A tyrosine projects from a helix of bacterial tRNA-specific adenosine deaminase, offering a binder both a flat ring and a hydroxyl. This enzyme is our target, and against it we have a minibinder of 68 residues.

The target's sequence: MNKVKDDIYWMYKAIEQAHKAQEIGEIPVGAVLVVDNKIIAKGWNHSIIDNDPTAHAEIMALRKGGKHLQNYRLLDATLYITLEPCVMCAGAIVHSRVKRVVYGASDLKTGAAGSFIDILQHPGMNHKVEITSGVLGEECSQLLSQFFKMRRAEKKQLKKQKNSPVLVSTEQATKE

The starting binder's sequence: QTLRERRAEVRDQLLRMMIILAGDPGSRAYKALRRAYRFVLSGANPTREELEAAHMTVIAAERAYAAQ

Modelled complex:
């Protein structure tokens, strides 16, 4: 007999995916797609390693979910995401016909489930997506804040190296 | 084992036990795991001693779970 798991359980499963992204230097965003109390697809961010601006955790999970169901319409699915989806992913979510989205951390700058803009529940959209926000939000937010802190430090260090009077860089700038 | 490797290992052990105990979020064991997990995630560079203290919450939770 399968117990119905709650949103906290599934969000922890999405966090497991975010850790995979973190371990290889990706933005630590993870997603799981759930139907009938089962994960049918998992996704984590691949944008950097794949050189693909669309390879967000949500997109990876939706693609795999479509293959699993043999249907691009993912009816009755709930998508768990550690970060509020951006405009790109919100459009993909609506197109996929998922029933419900649950997200952890809000994204005040780019979030399209209510923070920056609300695409998922915009009355003009041809599919209504149920939204639950803030599930394990503090944990999800800490993953992201750590990543961006580290990335800012790495960029600052690279700028120091780039701006130093390194003869190789000066020779490149003087035009061979 | 490096400190970074141990940190990731302890983080994952905490998460695994929190998943197991997520159905009882009011329990002392779950609350201790969650506090330790937030600490390990906080971005402060924990000492090896602090990581082992966080790991002790995993051990305590495993023992409490096994006794049920």
């Amino acid at each position: 007999m399968n117990k119905v798991k709650d949103d906290i359980y599934w969000m922890y499963k999405a966090i497991e995916q975010a850790h995979k992204a973190q371990e290889i230097g990706e933005i630590p965003v993870g997603a799981v797609l759930v139907v009938d109390n089962k994960i049918i697809a998992k996704g984590w961010n691949h944008s950097i390693i794949d050189n693909d601006p669309t390879a967000h955790a949500e997109i990876m999970a939706l693609r795999k979910g479509g293959k699993h169901l043999q249907n691009y319409r993912l009816l009755d699915a709930t998508l768990y995401i550690t970060l509020e989806p951006c405009v790109m992913c919100a459009g993909a979510i609506v197109h996929s016909r998922v029933k419900r989205v649950v997200y952890g951390a809000s994204d005040l700058k780019t979030g399209a489930a209510g923070s920056f803009i609300d695409i998922l529940q915009h009355p003009g959209m041809n599919h209504k997506v149920e939204i639950t926000s803030g599930v394990l939000g503090e944990e999800c937010s800490q993953l992201l804040s750590q990543f961006f802190k580290m990335r800012r430090a790495e960029k600052k260090q690279l700028k120091k190296q780039k701006n130093s009077p390194v003869l190789v860089s000066t020779e490149q700038a003087t035009k061979e | 084992q490096t400190l970074r490797e141990r940190r990731a290992e302890v983080r994952d052990q905490l998460l695994r036990m929190m998943i197991i105990l997520a159905g009882d979020p009011g329990s002392r064991a779950y609350k201790a795991l969650r506090r330790a997990y937030r600490f390990v995630l906080s971005g402060a560079n924990p000492t090896r001693e602090e990581l082992e203290a966080a790991h002790m919450t995993v051990i305590a939770a495993e023992r409490a779970y096994a006794a049920q």

Every structure and binding effect here is predicted by computation, and none has been measured.

That tyrosine is the target's Y12, on a helix that also presents Y9, K13, I15, E16, H19, Q22 and E23. The binder's first helix lies along it, with L15, M18 and I19 around Y12, and R11 and D12 near H19. From the binder's second helix, Y30 reaches Y12 and Y37 reaches H19, while R34, R38 and L41 face another target helix, which carries E138, E139, Q142 and L143. We compare each mutant with the running best, beginning with this design.

What would you expect L15T to do to the strength of binding, if anything? Probably nothing: the prediction is about the same, so the starting design stays. The binder's leucine rests against target Y12, I15 and E16, whereas the smaller threonine touches H19 instead. Elsewhere, binder R38 gains a contact with target Q142, binder D12 loses its hydrogen bond to target H19, and binder L41 leaves target E139. These gains and losses may roughly cancel.

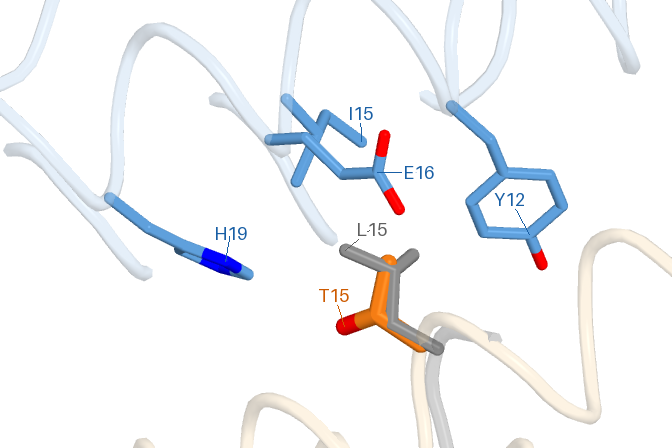
L15T, with the old side chain in gray, the new one in orange, and target Y12, I15, E16 and H19 in blue. These views use one predicted model apiece and draw its polar contacts as dashes; the discussion ignores those that don't recur across predictions.

In which direction does G43N push binding? Upward, by prediction, and this mutant becomes the running best. The glycine, in a binder loop, only grazes target Q146, and the asparagine has no lasting contact at all. Some contacts with target H19 and Q22 even disappear, so the interface does not explain the gain. Asparagine may steady the loop, since it tolerates some of glycine's backbone shapes while being less flexible.

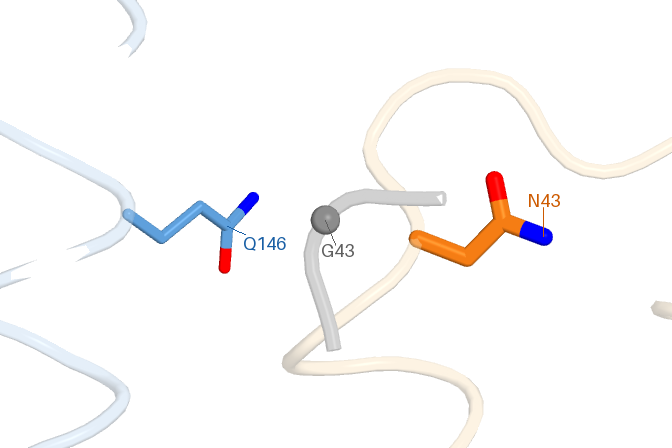
G43N beside target Q146.

Can you tell me how binding shifts, if at all, with L41E? It is predicted to shift far downward, and the leucine stays. In the running best, this second-helix residue lies against target E139. With glutamate, the binder can no longer be placed reliably on the target. A likely reason is that a greasy side chain has become a negative charge beside another negative charge.

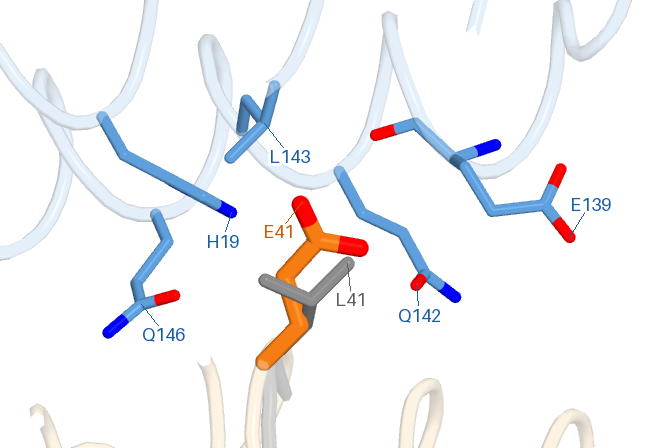
L41E laid onto the earlier design's pose, with target H19, E139, Q142, L143 and Q146.

How does L41Y alter the interaction between binder and target? The modelled interaction is greatly diminished, and we set the mutant aside. Leucine's contact with target E139 gives way to an uncertain binding arrangement. Tyrosine is uncharged, so here we might suspect bulk: its long, rigid ring may not fit against the target helix.

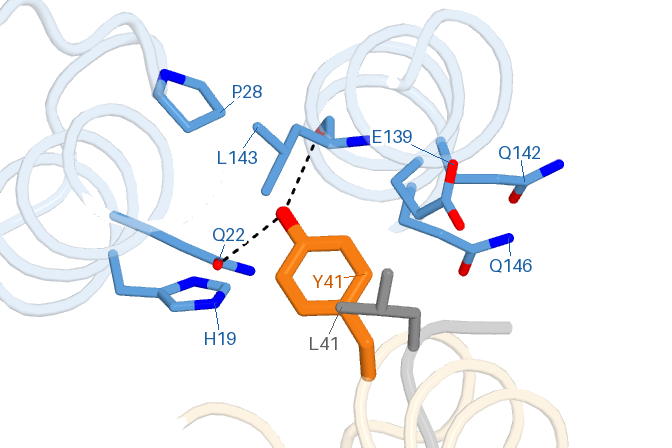
L41Y among target H19, Q22, P28, E139, Q142, L143 and Q146.

What's the verdict on L41I? Favourable: predicted binding improves, and L41I joins G43N in the running best. Where leucine touches only target E139, isoleucine touches E139, Q142 and L143. On the binder's first helix, R11 and D12 recover hydrogen bonds to target Q22 and H19 respectively, and L15 also reaches H19. Isoleucine is as large as leucine but branches nearer the backbone, which suggests that shape matters here.

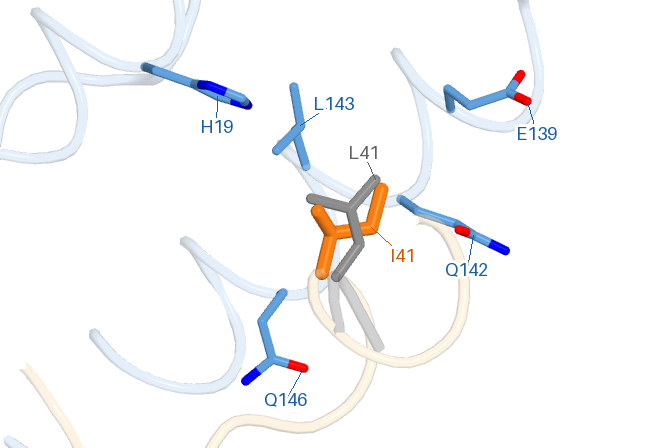
L41I with target H19, E139, Q142, L143 and Q146.

What would you expect R11F to do to binding? Probably weaken it, and the predicted loss is large, so arginine stays. From the binder's first helix, R11 lies against target H19, hydrogen-bonds to Q22 and forms a salt bridge with E23. The mutant has no dependable placement. Phenylalanine could in principle lean on a histidine, but it has neither charge nor hydrogen-bond donors to offer this polar patch.

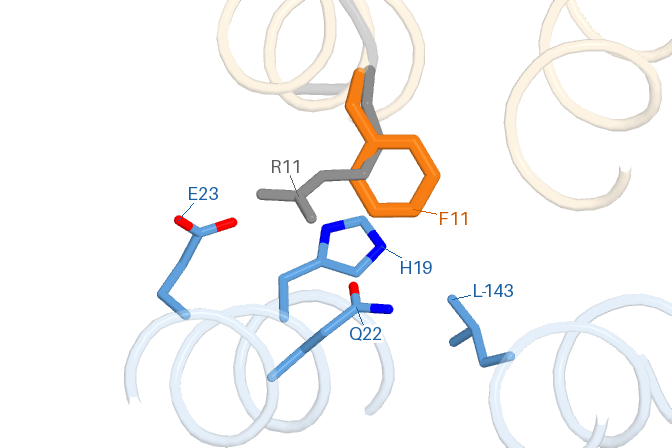
R11F superimposed on the earlier design's pose, with target H19, Q22, E23 and L143.

Which way does I19K push binding? Steeply downward in the prediction, and it is not kept. The binder's I19, on the first helix, nestles among target Y9, Y12, K13 and E16. With lysine, no convincing complex emerges. You might hope for a salt bridge to target E16, but the charge would also sit near K13 and probably be partly buried where hydrocarbon fits well.

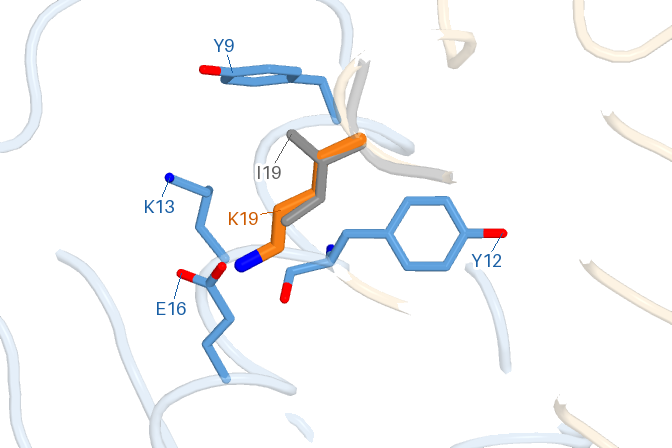
I19K laid onto the earlier design's pose, among target Y9, Y12, K13 and E16.

Could you say how binding shifts with A44K? The computed shift is far downward, so we keep alanine. Both side chains touch target M150 from a binder loop, but in the mutant, binder D12 and L15 lose their contacts with target H19. Perhaps a long, charged residue beside methionine nudges the binder out of position, though these modest contact changes hardly explain so large a drop.

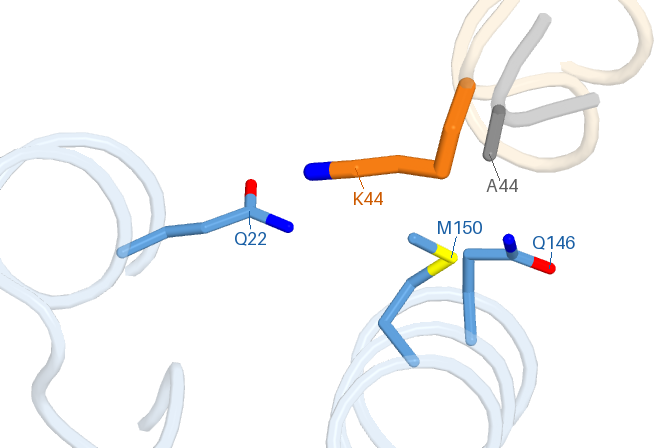
A44K near target Q22, Q146 and M150.

How does D12H alter the interaction? It is predicted to be much diminished, and the running best stands. The aspartate on the binder's first helix hydrogen-bonds to target H19, while the histidine mutant finds no clear way to sit on the target. That bond also vanishes with G43N, where the prediction improves, so its loss is unlikely to be the whole story. The bulkier ring or the missing negative charge may matter more.

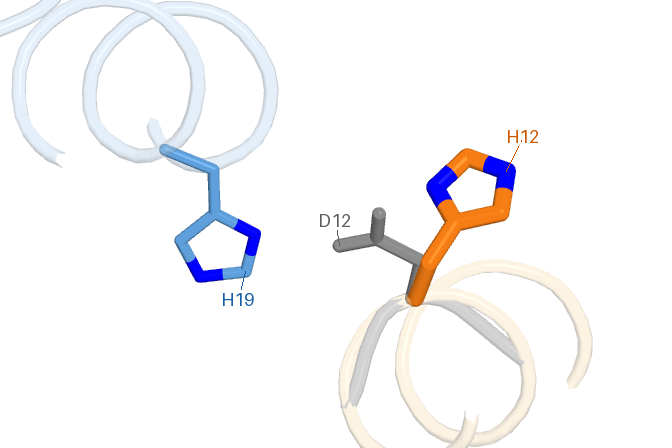
D12H placed on the earlier design's pose, beside target H19.

And the verdict on A8T? Favourable, with stronger predicted binding, so A8T is carried forward. Alanine and threonine alike only brush target E23 from the binder's first helix, and binder D12 and L15 lose touch with target H19. Threonine adds a hydroxyl and a methyl at the rim of the interface, but no new contact accounts for the improvement.

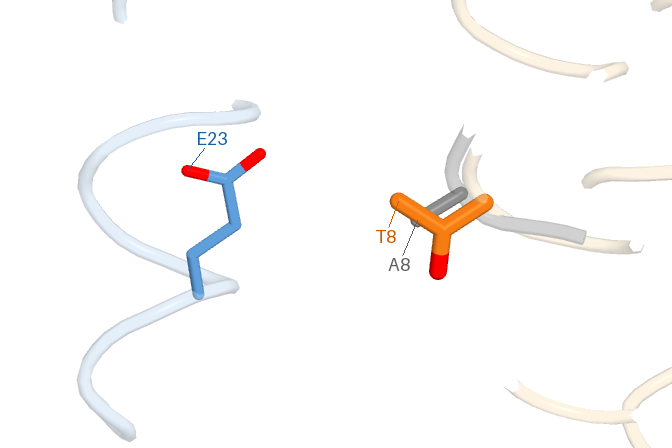
A8T next to target E23.

What do you suppose Y30F does to binding strength? It probably weakens it, by a wide margin in the prediction, and tyrosine stays. On the binder's second helix, Y30 both presses against target Y12 and hydrogen-bonds to it. Phenylalanine keeps the ring contact but cannot make the bond, and binder A22 also loses contact with Y12. Since only a hydroxyl has gone, we can infer that it helps hold this end of the interface in place.

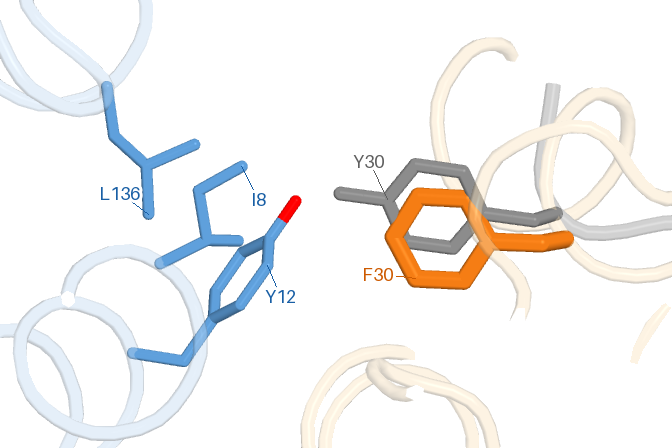
Y30F with target I8, Y12 and L136.

In which direction does M18H move binding? Sharply downward, as modelled, so the mutant is dropped. Methionine reaches from the binder's first helix to lie on target Y12, and with histidine the binder's position becomes uncertain. A rigid, polar ring is probably a poor substitute for a pliable nonpolar chain against this tyrosine.

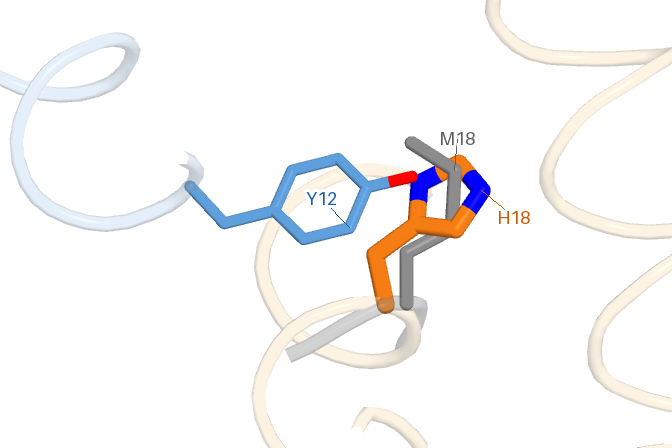
M18H overlaid on the earlier design's pose, beside target Y12.

Can you tell me whether binding shifts with I41V? It shifts downward in the prediction, and isoleucine remains. Valine keeps the contacts with target Q142 and L143 but loses E139, although binder L15 regains target H19. Valine branches like isoleucine and is one carbon smaller, so it seems too short to span the patch.

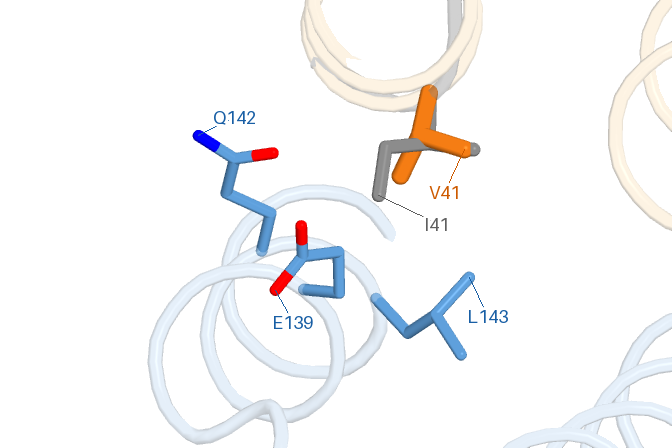
I41V against target E139, Q142 and L143.

How does R11G change the interaction with the target? The computed interaction is severely diminished, and again arginine stays. In the running best, it rests on target H19, hydrogen-bonds to H19 and Q22, and pairs with E23. Glycine has no side chain for any of this, may loosen the helix too, and yields no trustworthy complex. Taken with R11F, this points to a need for arginine's reach and charge.

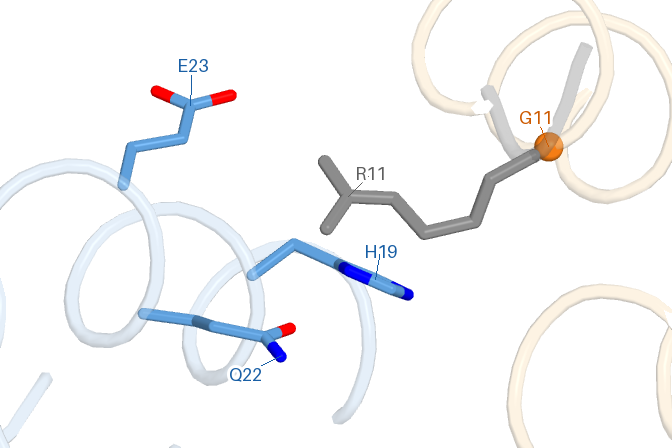
R11G laid onto the earlier design's pose, with target H19, Q22 and E23.

What's your verdict on P25T? Favourable: binding is predicted to improve, and P25T enters the running best. The proline, in a binder loop, makes no persistent contact. Threonine just skims target I8, while binder A22 slips off target Y12. That exchange does little to explain the gain, though removing proline's ring may let the loop settle more comfortably.

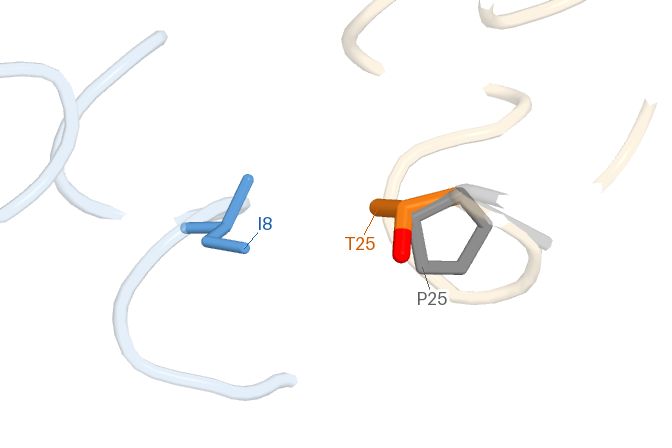
P25T near target I8.

What would you expect from L15F? Probably weaker binding, far weaker by prediction, so we retain leucine. It fits among target Y12, I15 and E16, whereas the phenylalanine mutant cannot be positioned with confidence. Recall that threonine here makes little difference to the starting design. The position appears to tolerate a smaller side chain more readily than a large ring.

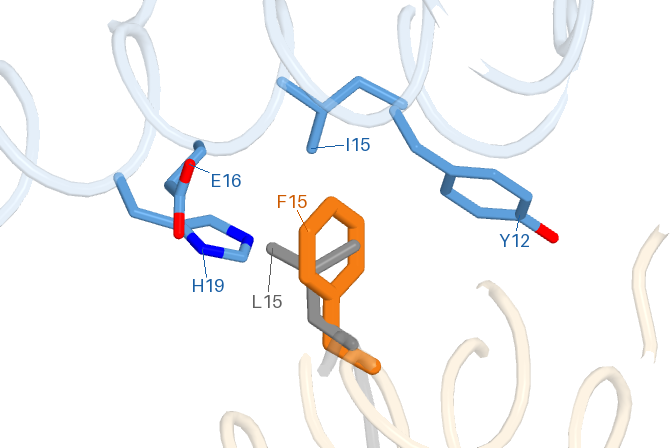
L15F superimposed on the earlier design's pose, with target Y12, I15, E16 and H19.

Which way does M18L push binding? Upward, according to the prediction, and the mutation is kept. Leucine lies on target Y12 as methionine does, and binder A22 returns to that tyrosine, although binder R11 gives up its hydrogen bonds to target H19 and Q22. Leucine is nonpolar, unlike histidine, and less floppy than methionine, so it may cover the ring at a lower cost in lost motion.

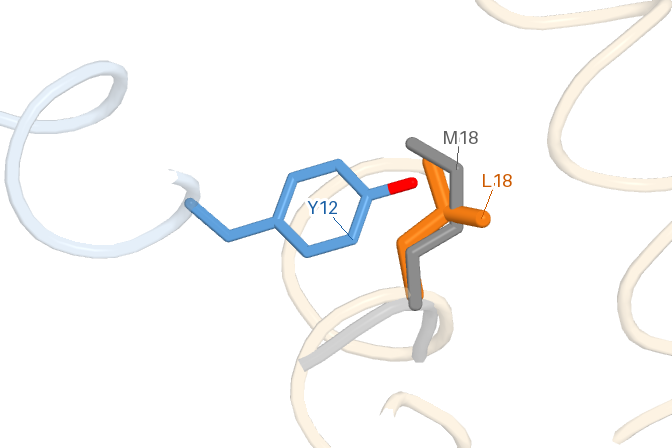
M18L beside target Y12.

This mutant is the best overall, carrying A8T, M18L, P25T, L41I and G43N. In predicted binding it ranks far above the start, and its interface is modelled with confidence.

Its sequence: QTLRERRTEVRDQLLRMLIILAGDTGSRAYKALRRAYRFVISNANPTREELEAAHMTVIAAERAYAAQ

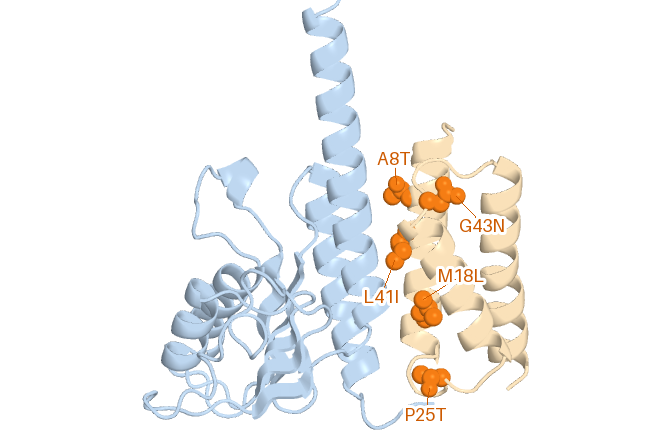
The whole final complex, with the target in pale blue, the binder in pale orange, and the side chains that differ from the start as orange spheres.

So what does this target want from a binder? The predictions favour compact nonpolar side chains around its Y12, supplied by binder L15, L18, I19 and A22, together with a tyrosine at binder position 30 to make the hydrogen bond. Farther along, they favour arginine at binder position 11, lying on target H19 and pairing with E23, and aspartate over histidine at binder position 12. Against target E139, Q142 and L143, isoleucine does best of the residues tried at binder position 41, while alanine at 44 suits target M150. Binder R34 and R38 form salt bridges with the acidic patch at target E138 and E139, and binder Y37 hydrogen-bonds to target H19, though no mutant tests these three.

At the binder's edges, the predictions prefer threonine at 8 and 25 and asparagine at 43, for reasons the contacts leave open. They argue against lysine at 19 or 44, glutamate at 41, histidine at 18 and large rings at 15 or 41. They also disfavour shortening the binder's I41, replacing its R11 or removing the hydroxyl from its Y30.